Target: HPr domain-containing protein from Oscillospiraceae.

Target sequence: MTVVRKFRSAEELRCLRRMACSVPEEVMLRETEGDVLADAKSLIGLFALDYSRPVCIVTDSQELLSQLDYLDEEARCASF

Starting nanobody, numbered sequentially along the chain: QVQLQESGGGLVQAGGSLRLSCAASERTFSRLDMGWFRQAPGREREFLAQIYAISGKKYYAESVKDRTTISRDNAKNTVYLEMNNLNADDTGIYFCAAAPDDDDDDDDDTLYWGQGTQVTVSS

Predicted complex (target, then binder):
Amino acid sequence: MTVVRKFRSAEELRCLRRMACSVPEEVMLRETEGDVLADAKSLIGLFALDYSRPVCIVTDSQELLSQLDYLDEEARCASF
Amino acid sequence: QVQLQESGGGLVQAGGSLRLSCAASERTFSRLDMGWFRQAPGREREFLAQIYAISGKKYYAESVKDRTTISRDNAKNTVYLEMNNLNADDTGIYFCAAAPDDDDDDDDDTLYWGQGTQVTVSS
């Protein structure tokens, strides 16, 4: 499963990382026009990509995909 | 807090190889995910490779994957980068990076960076 998403702030990326760490499945990020594949569970992986453009979230985790919809609707991530 | 020091940079002939080392001051080095980045003049910092602490799993930027190897030696608190078949586009400052070992707060959203080591590829 691949979902394309524009990240607008460092807070959204931190939320993604926490959500990715909460599921057992791999969660990978890829630039839409690039070949860099980075692990969303890794802080180093998050620094690997350019977020000025939308990125692909690649995962089989249905739990993560449902949390992405929630994030879009309420921007609710654990406070930080 | 982690202090990182890169070494092994310098002048390299085109077609040659680089072998960089990054020594860490942190006793918990074996628990730190490590990576390498580089920055060419006038360009943004570019991801090259990472190696996970626990699994040892490695990831590479696709543009360099076929000629690049990352490795680590936990006994020496050191991560290594080897890149073969160099060309002028590989010229830049190469940085070692480490992820914080505690990620339960938003002050964990930055990497620890080394000072950088210059690599210059001549034809």
């Amino acid at each position: 499963m691949t979902v394309v998403r524009k990240f607008r702030s460092a807070e959204e990326l931190r939320c993604l990382r926490r959500m990715a760490c909460s599921v057992p499945e791999e969660v990978m990020l890829r630039e839409t026009e690039g070949d860099v594949l980075a692990d969303a569970k890794s802080l180093i992986g998050l620094f690997a990509l350019d977020y000025s453009r939308p990125v692909c979230i690649v995962t089989d985790s249905q739990e993560l995909l449902s949390q992405l919809d929630y994030l879009d609707e309420e921007a609710r991530c654990a406070s930080f | 807090q982690v202090q990182l020091q890169e070494s092994g940079g310098g002048l390299v002939q085109a077609g040659g190889s680089l072998r960089l080392s990054c020594a860490a001051s942190e006793r918990t080095f074996s628990r730190l995910d490590m990576g390498w980045f580089r920055q060419a003049p006038g360009r943004e910092r570019e991801f090259l490779a990472q190696i996970y602490a626990i699994s040892g799993k490695k990831y590479y930027a696709e543009s360099v994957k076929d000629r690049t190897t990352i490795s680590r030696d936990n006994a020496k608190n050191t991560v290594y980068l080897e890149m073969n078949n160099l060309n002028a586009d590989d010229t830049g400052i190469y940085f070692c990076a480490a992820a914080p070992d505690d990620d339960d707060d938003d002050d964990d959203d930055t990497l620890y960076w080394g000072q950088g080591t210059q690599v210059t590829v001549s034809s």

Every structure and every effect on binding described here was computed, not measured at the bench.

Trial 1: L111->G

The first candidate carried one edit, L111->G, in CDR3. It was a predicted loss, so L111 stayed. In the starting design this leucine sat against the target's L43, I44 and F47, a greasy patch. The modelled position of G111 was too uncertain to read, but glycine has no side chain to offer such a patch, and the missing hydrophobic bulk probably explains the drop.

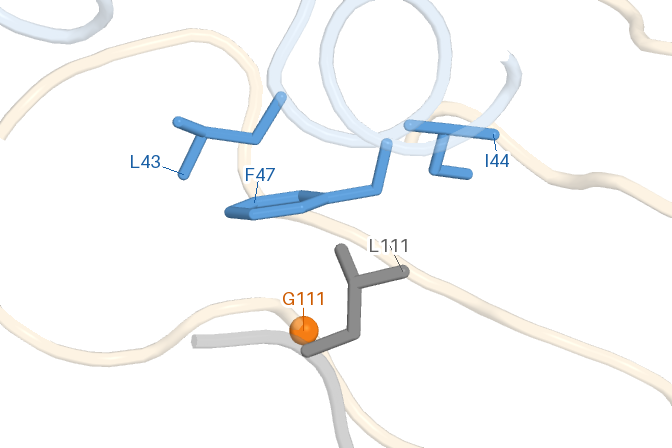
Close-up of L111->G, with the old side chain in gray, the new one in orange and the target's L43, I44 and F47 in blue. Only one of the repeated predictions is pictured each time, with dashes for its possible hydrogen bonds; the description keeps to bonds found in a majority of the models.

Trial 2: Y52->R

This candidate replaced the tyrosine at position 52, in CDR2, with arginine. Predicted binding improved, and R52 entered the working design. Y52 had hydrogen-bonded to the target's D39 and rested on D39 and S42. R52 kept the contact with S42 and formed a salt bridge with D39. Trading a neutral partner for a positive one opposite an acid is the likely source of the gain. In nearby CDR3, A99 picked up a contact with the target's L43 while P100 and L111 lost theirs.

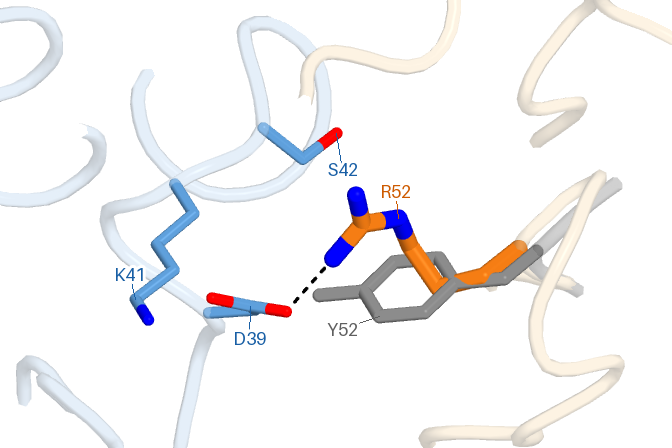
Close-up of Y52->R beside the target's D39, K41 and S42.

Trial 3: D101->A and D104->P

Two edits came together here, both in the aspartate-rich stretch of CDR3. The modelled interaction got stronger, and both were carried forward. Neither aspartate had held a lasting contact with the target, and A101 did not gain one. P104 came to lie against the target's C21. That contact may have helped, as may the removal of two negative charges from a crowded run of them, but the pair was never split, so neither edit can take the credit.

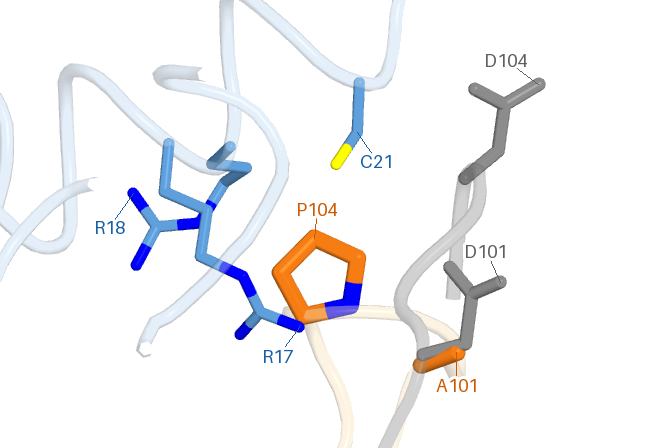
Close-up of D101->A and D104->P near the target's R17, R18 and C21, with the old binder laid onto the new pose.

Trial 4: A99->R

At position 99, near the start of CDR3, alanine became arginine. The edit was predicted to impair binding, and A99 was kept. The small alanine had nestled against the target's L43 and I44. R99 still touched both, so lost contact is not the explanation. What changed was charge: the new side chain came close to the target's R17, and two positive groups repel each other, which probably cost more than the extra length could return.

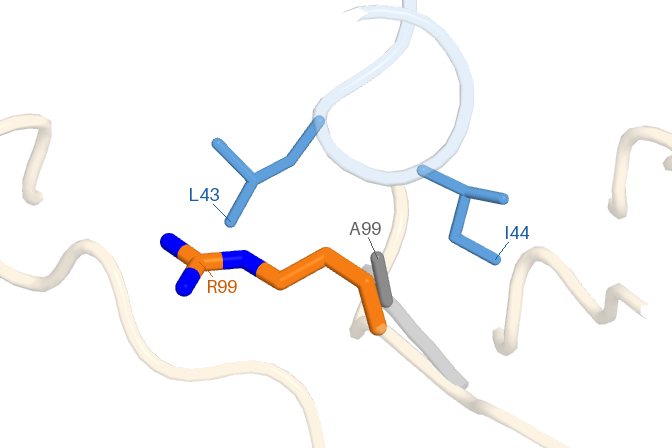
Close-up of A99->R against the target's L43 and I44.

Trial 5: D102->Y

The next candidate put tyrosine in place of D102, in the middle of CDR3. Computed binding went up, and Y102 joined the working design. D102 had made no lasting contact with the target, whereas Y102 lay across R17, R18 and C21. A broad aromatic side chain offers far more surface than a short acid, which fits the gain.

Other contacts moved too. The side chain of Q50, in CDR2, let go of the target's S42 and hydrogen-bonded instead to D39 and to the backbone of G45. The backbone of D109 gained a hydrogen bond to R14, and P104 lost its contact with C21.

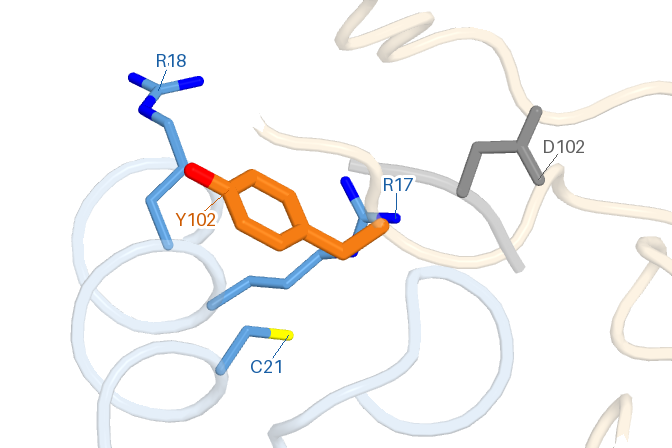
Close-up of D102->Y beside the target's R17, R18 and C21.

Trial 6: R52->K

Here the arginine gained earlier at position 52 was exchanged for lysine. The result was a predicted loss, and R52 stayed. In the working design R52 now bridged two target acids, E26 and D39. K52 kept its positive charge but paired only with D39. The likely lesson is that charge alone is not enough here; the larger arginine can serve both acids. Q50 also slipped back to S42, giving up D39 and the backbone of G45.

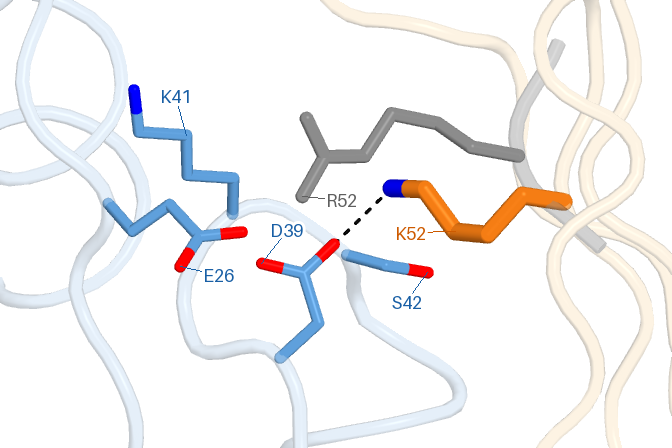
Close-up of R52->K among the target's E26, D39, K41 and S42.

Trial 7: Y59->Q

This edit swapped the tyrosine at position 59, at the far end of CDR2, for glutamine. Predicted binding was reduced, and the working design did not change. Y59 had hydrogen-bonded to the target's E26 while lying against M28 and D39. Q59 lost all of that and touched only A38. Glutamine is polar but has no aromatic ring to cover M28, which probably accounts for much of the loss. Q50 again returned to S42.

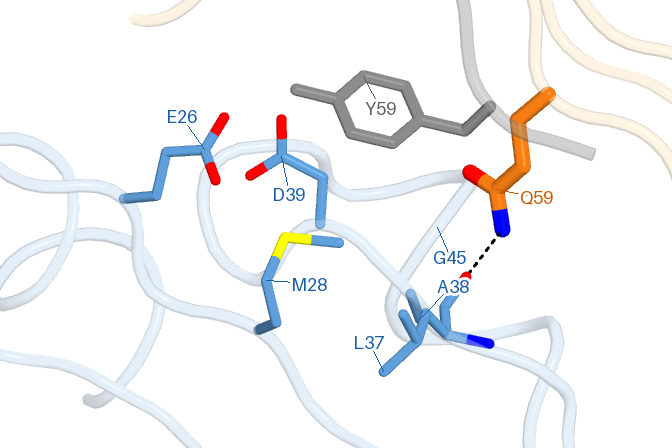
Close-up of Y59->Q near the target's E26, M28, L37, A38, D39 and G45.

Trial 8: Y102->Q and D107->Q

Two CDR3 edits arrived together, one of them at the tyrosine introduced earlier. The modelled interaction got weaker, and neither edit was kept. Y102 had covered the target's R17, R18 and C21; Q102 kept only a faint touch on R17. Position 107 had no lasting contact before or after. Loss of the aromatic surface is the likelier cause, though the pair leaves D107->Q's share open.

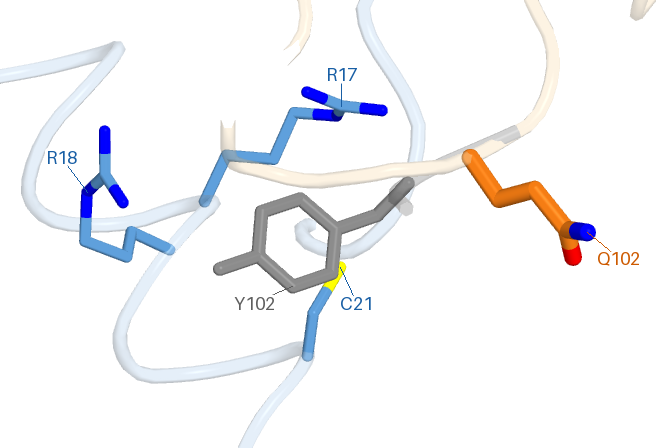
Close-up of Y102->Q beside the target's R17, R18 and C21.

Trial 9: R52->T

Position 52 was edited again, this time from arginine to threonine. Computed binding went down by a large margin, and R52 stayed. Both salt bridges, to the target's E26 and D39, disappeared, and T52 found no lasting contact to replace them. Threonine is short and uncharged, so it can neither reach nor balance those acids. That probably explains why this loss was larger than the one with lysine, which kept one of the two bridges.

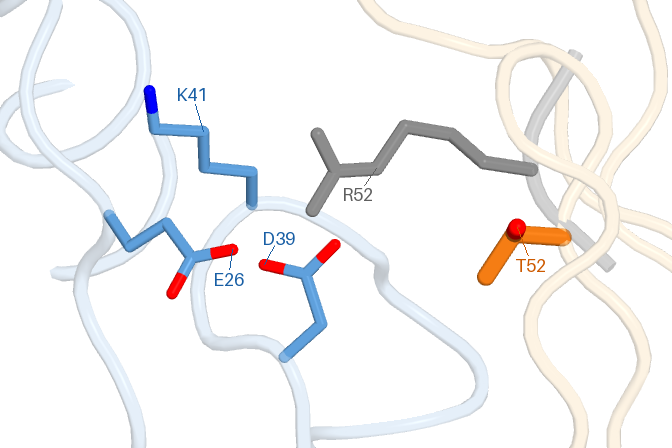
Close-up of R52->T near the target's E26, D39 and K41.

Trial 10: P100->E and L111->I

This candidate combined two CDR3 edits, P100->E and L111->I. Predicted binding was essentially unchanged, and neither was adopted. P100 had met the target's R17 through its backbone, and E100 did the same. I111 touched L43 and F47 where L111 had touched I44 and F47. One hydrophobic side chain standing in for another of similar size fits the flat result, although opposing effects from the two edits cannot be excluded.

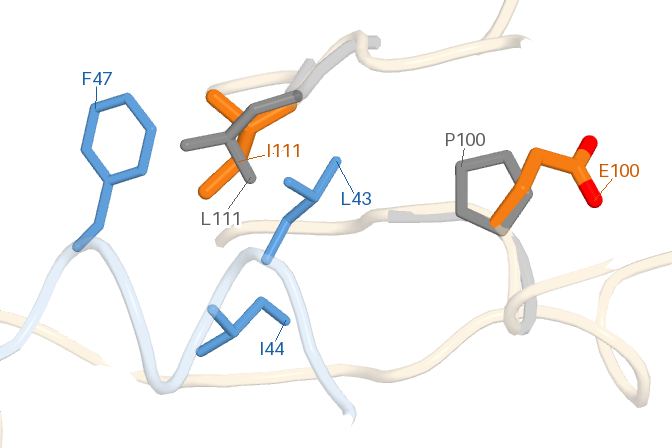
Close-up of P100->E and L111->I with the target's L43, I44 and F47.

Trial 11: T110->D

Next came T110->D, late in CDR3. It made no real difference to predicted binding, and T110 was kept. Both threonine and aspartate only grazed the target's L43. A side chain this marginal to the interface probably has little to give or lose, even when it takes on a charge.

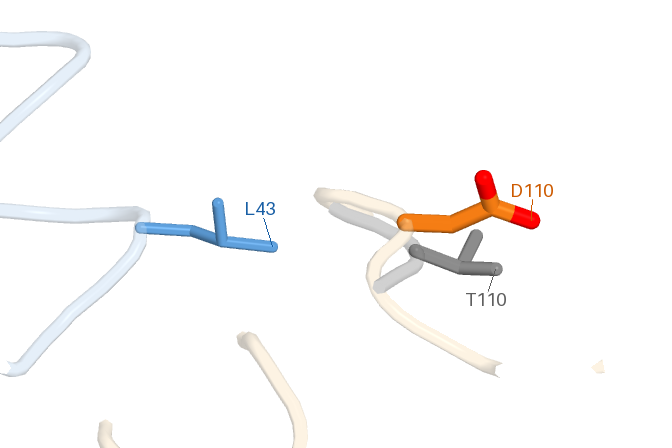
Close-up of T110->D beside the target's L43.

Trial 12: P100->G

Proline 100 was edited alone this time, to glycine. The edit was predicted to impair binding, and P100 stayed. Its backbone hydrogen bond to the target's R17 survived, so the direct contact does not explain the drop. Glycine is the smallest and most flexible residue, and a looser CDR3 is one plausible reason. Q50 once more gave up D39 and the backbone of G45 for S42.

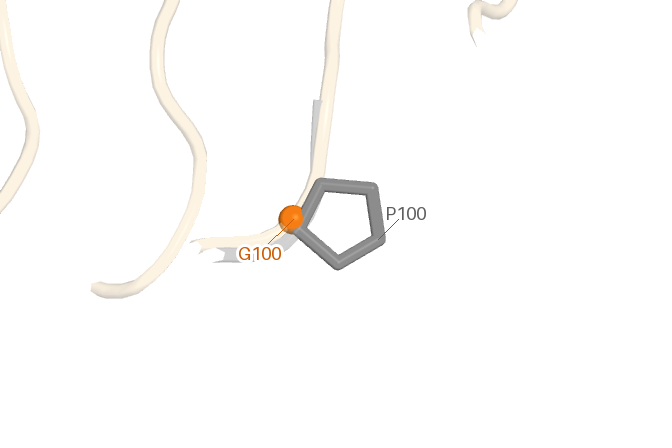
Close-up of P100->G, where no target residue is close enough to be drawn.

Trial 13: D107->Y

This edit placed a tyrosine at position 107 in CDR3. It was a predicted loss, and D107 was retained. D107 had made no lasting contact; Y107 gained one, lying against the target's R18. Meanwhile Y59 lost its hydrogen bond to E26, and Q50 shifted back to S42. The bulky newcomer may have disturbed contacts worth more than the one it made.

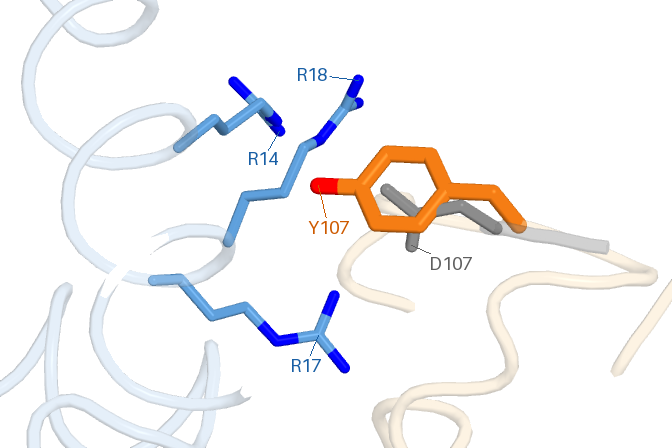
Close-up of D107->Y near the target's R14, R17 and R18.

Trial 14: D109->H

At position 109, in CDR3, aspartate became histidine. Predicted binding improved, and H109 entered the working design. On paper D109 looked well placed: it formed salt bridges with the target's R17 and R18, lay against R14 and hydrogen-bonded to R14 through its backbone. H109 gave up the salt bridges but still hydrogen-bonded to R14 and rested on it, while the binder's W113 gained contact with the target's F47. These contacts do not clearly explain the gain.

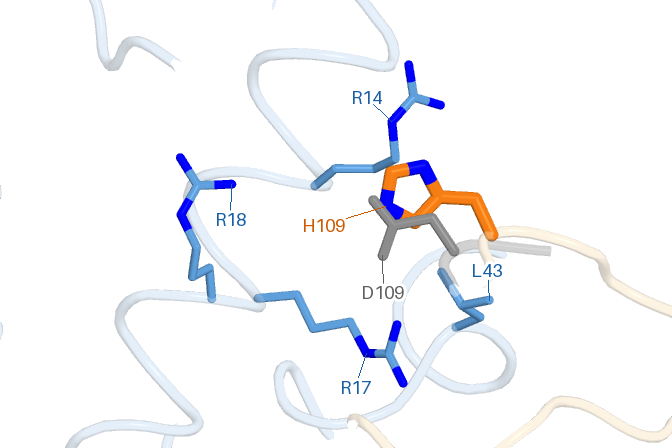
Close-up of D109->H with the target's R14, R17, R18 and L43.

Trial 15: P100->K

Position 100 was tried once more, with lysine. Computed binding held level, and P100 was kept. The backbone hydrogen bond to the target's R17 persisted yet again. D33, in CDR1, gained a contact with S42, while A99 lost its contact with I44. With the main contact made by the backbone, the side chain's charge probably matters little here.

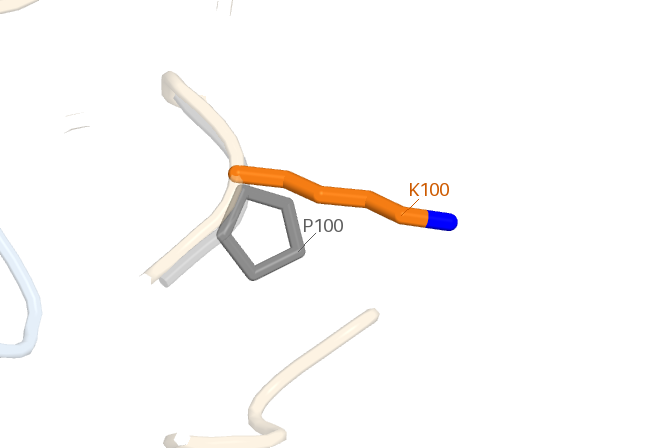
Close-up of P100->K, where no target residue is close enough to be drawn.

Trial 16: T28->N and K58->T

This candidate paired T28->N in CDR1 with K58->T in CDR2. Predicted binding stayed about the same, and neither edit was taken up. None of the side chains, old or new, held a lasting contact with the target, which fits the lack of effect.

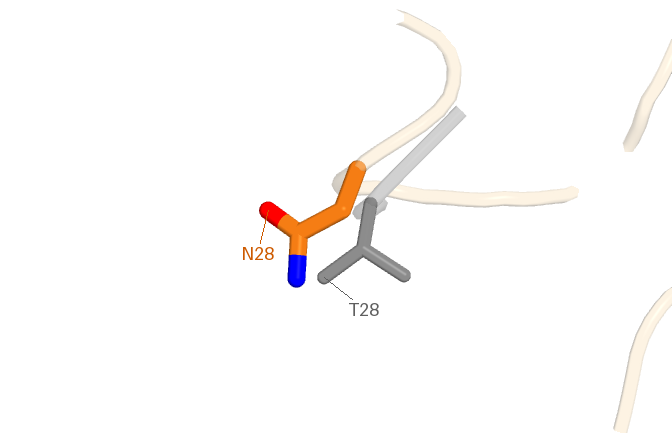
Close-up of T28->N, where no target residue is close enough to be drawn.

Trial 17: K58->T

K58->T was then tested alone. Again there was no meaningful predicted change, and K58 stayed. Position 58 remained out of contact, although R52 now came near the target's K41, a pairing of like charges. Any cost from that was too small to show.

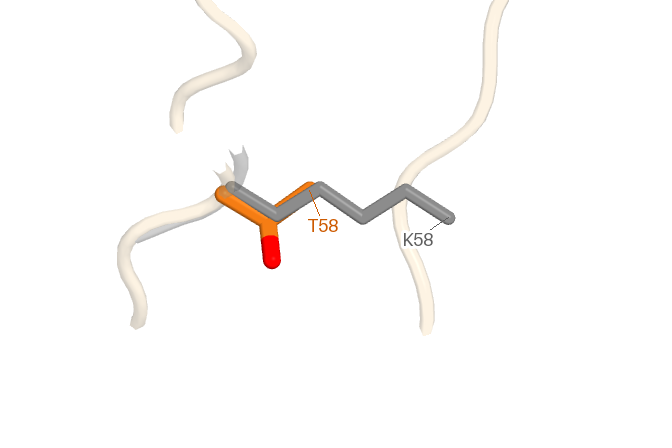
Close-up of K58->T, where no target residue is close enough to be drawn.

The best design

The working design after D109->H was the overall best. It carries Y52->R, D101->A, D102->Y, D104->P and D109->H, and its predicted binding is far better than the starting design's. Confidence in its modelled interface is moderate.

Final sequence: QVQLQESGGGLVQAGGSLRLSCAASERTFSRLDMGWFRQAPGREREFLAQIRAISGKKYYAESVKDRTTISRDNAKNTVYLEMNNLNADDTGIYFCAAAPAYDPDDDDHTLYWGQGTQVTVSS

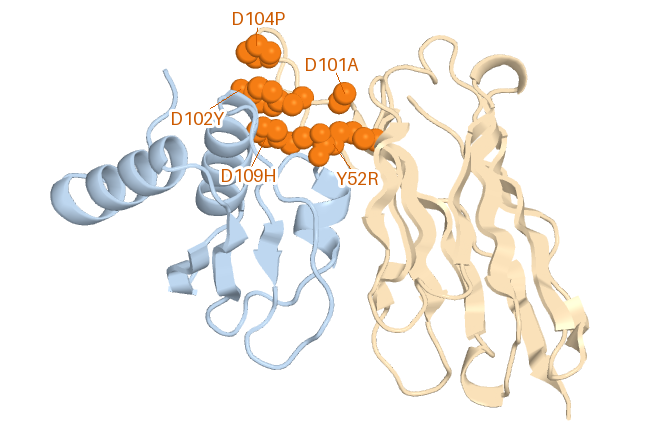
The whole final complex, with the target in pale blue, the binder in pale orange and the side chains that differ from the start as orange spheres.

What this target wants from a binder

The predictions favor a binder that matches three kinds of surface. Opposite the target's acids E26 and D39, position 52 wants arginine: tyrosine and lysine were weaker, and threonine far weaker. Y59 supports the same area with an aromatic ring and a hydrogen bond, and glutamine was a poor substitute.

Over the greasy patch of L43, I44 and F47, position 111 wants a bulky hydrophobic side chain. Glycine lost ground; isoleucine seemed tolerable, though it was tested only alongside P100->E. Position 99 favors small alanine over arginine, which came too near R17.

Along the basic stretch of R14, R17 and R18, the predictions favor tyrosine at 102 and histidine at 109. An acid was not the better choice at either position, despite the positive charges nearby. Position 100 works through its backbone: lysine was neutral, as was glutamate in its pair, but glycine is best avoided. At 107, the added bulk of tyrosine did not pay.

Q50 was never edited, yet every predicted loss after trial 5 came with its side chain leaving D39 and the backbone of G45. That is an association, not a proven cause, but it is worth checking in any new model. Positions 58 and 110 appear to offer little leverage, and probably 28 as well.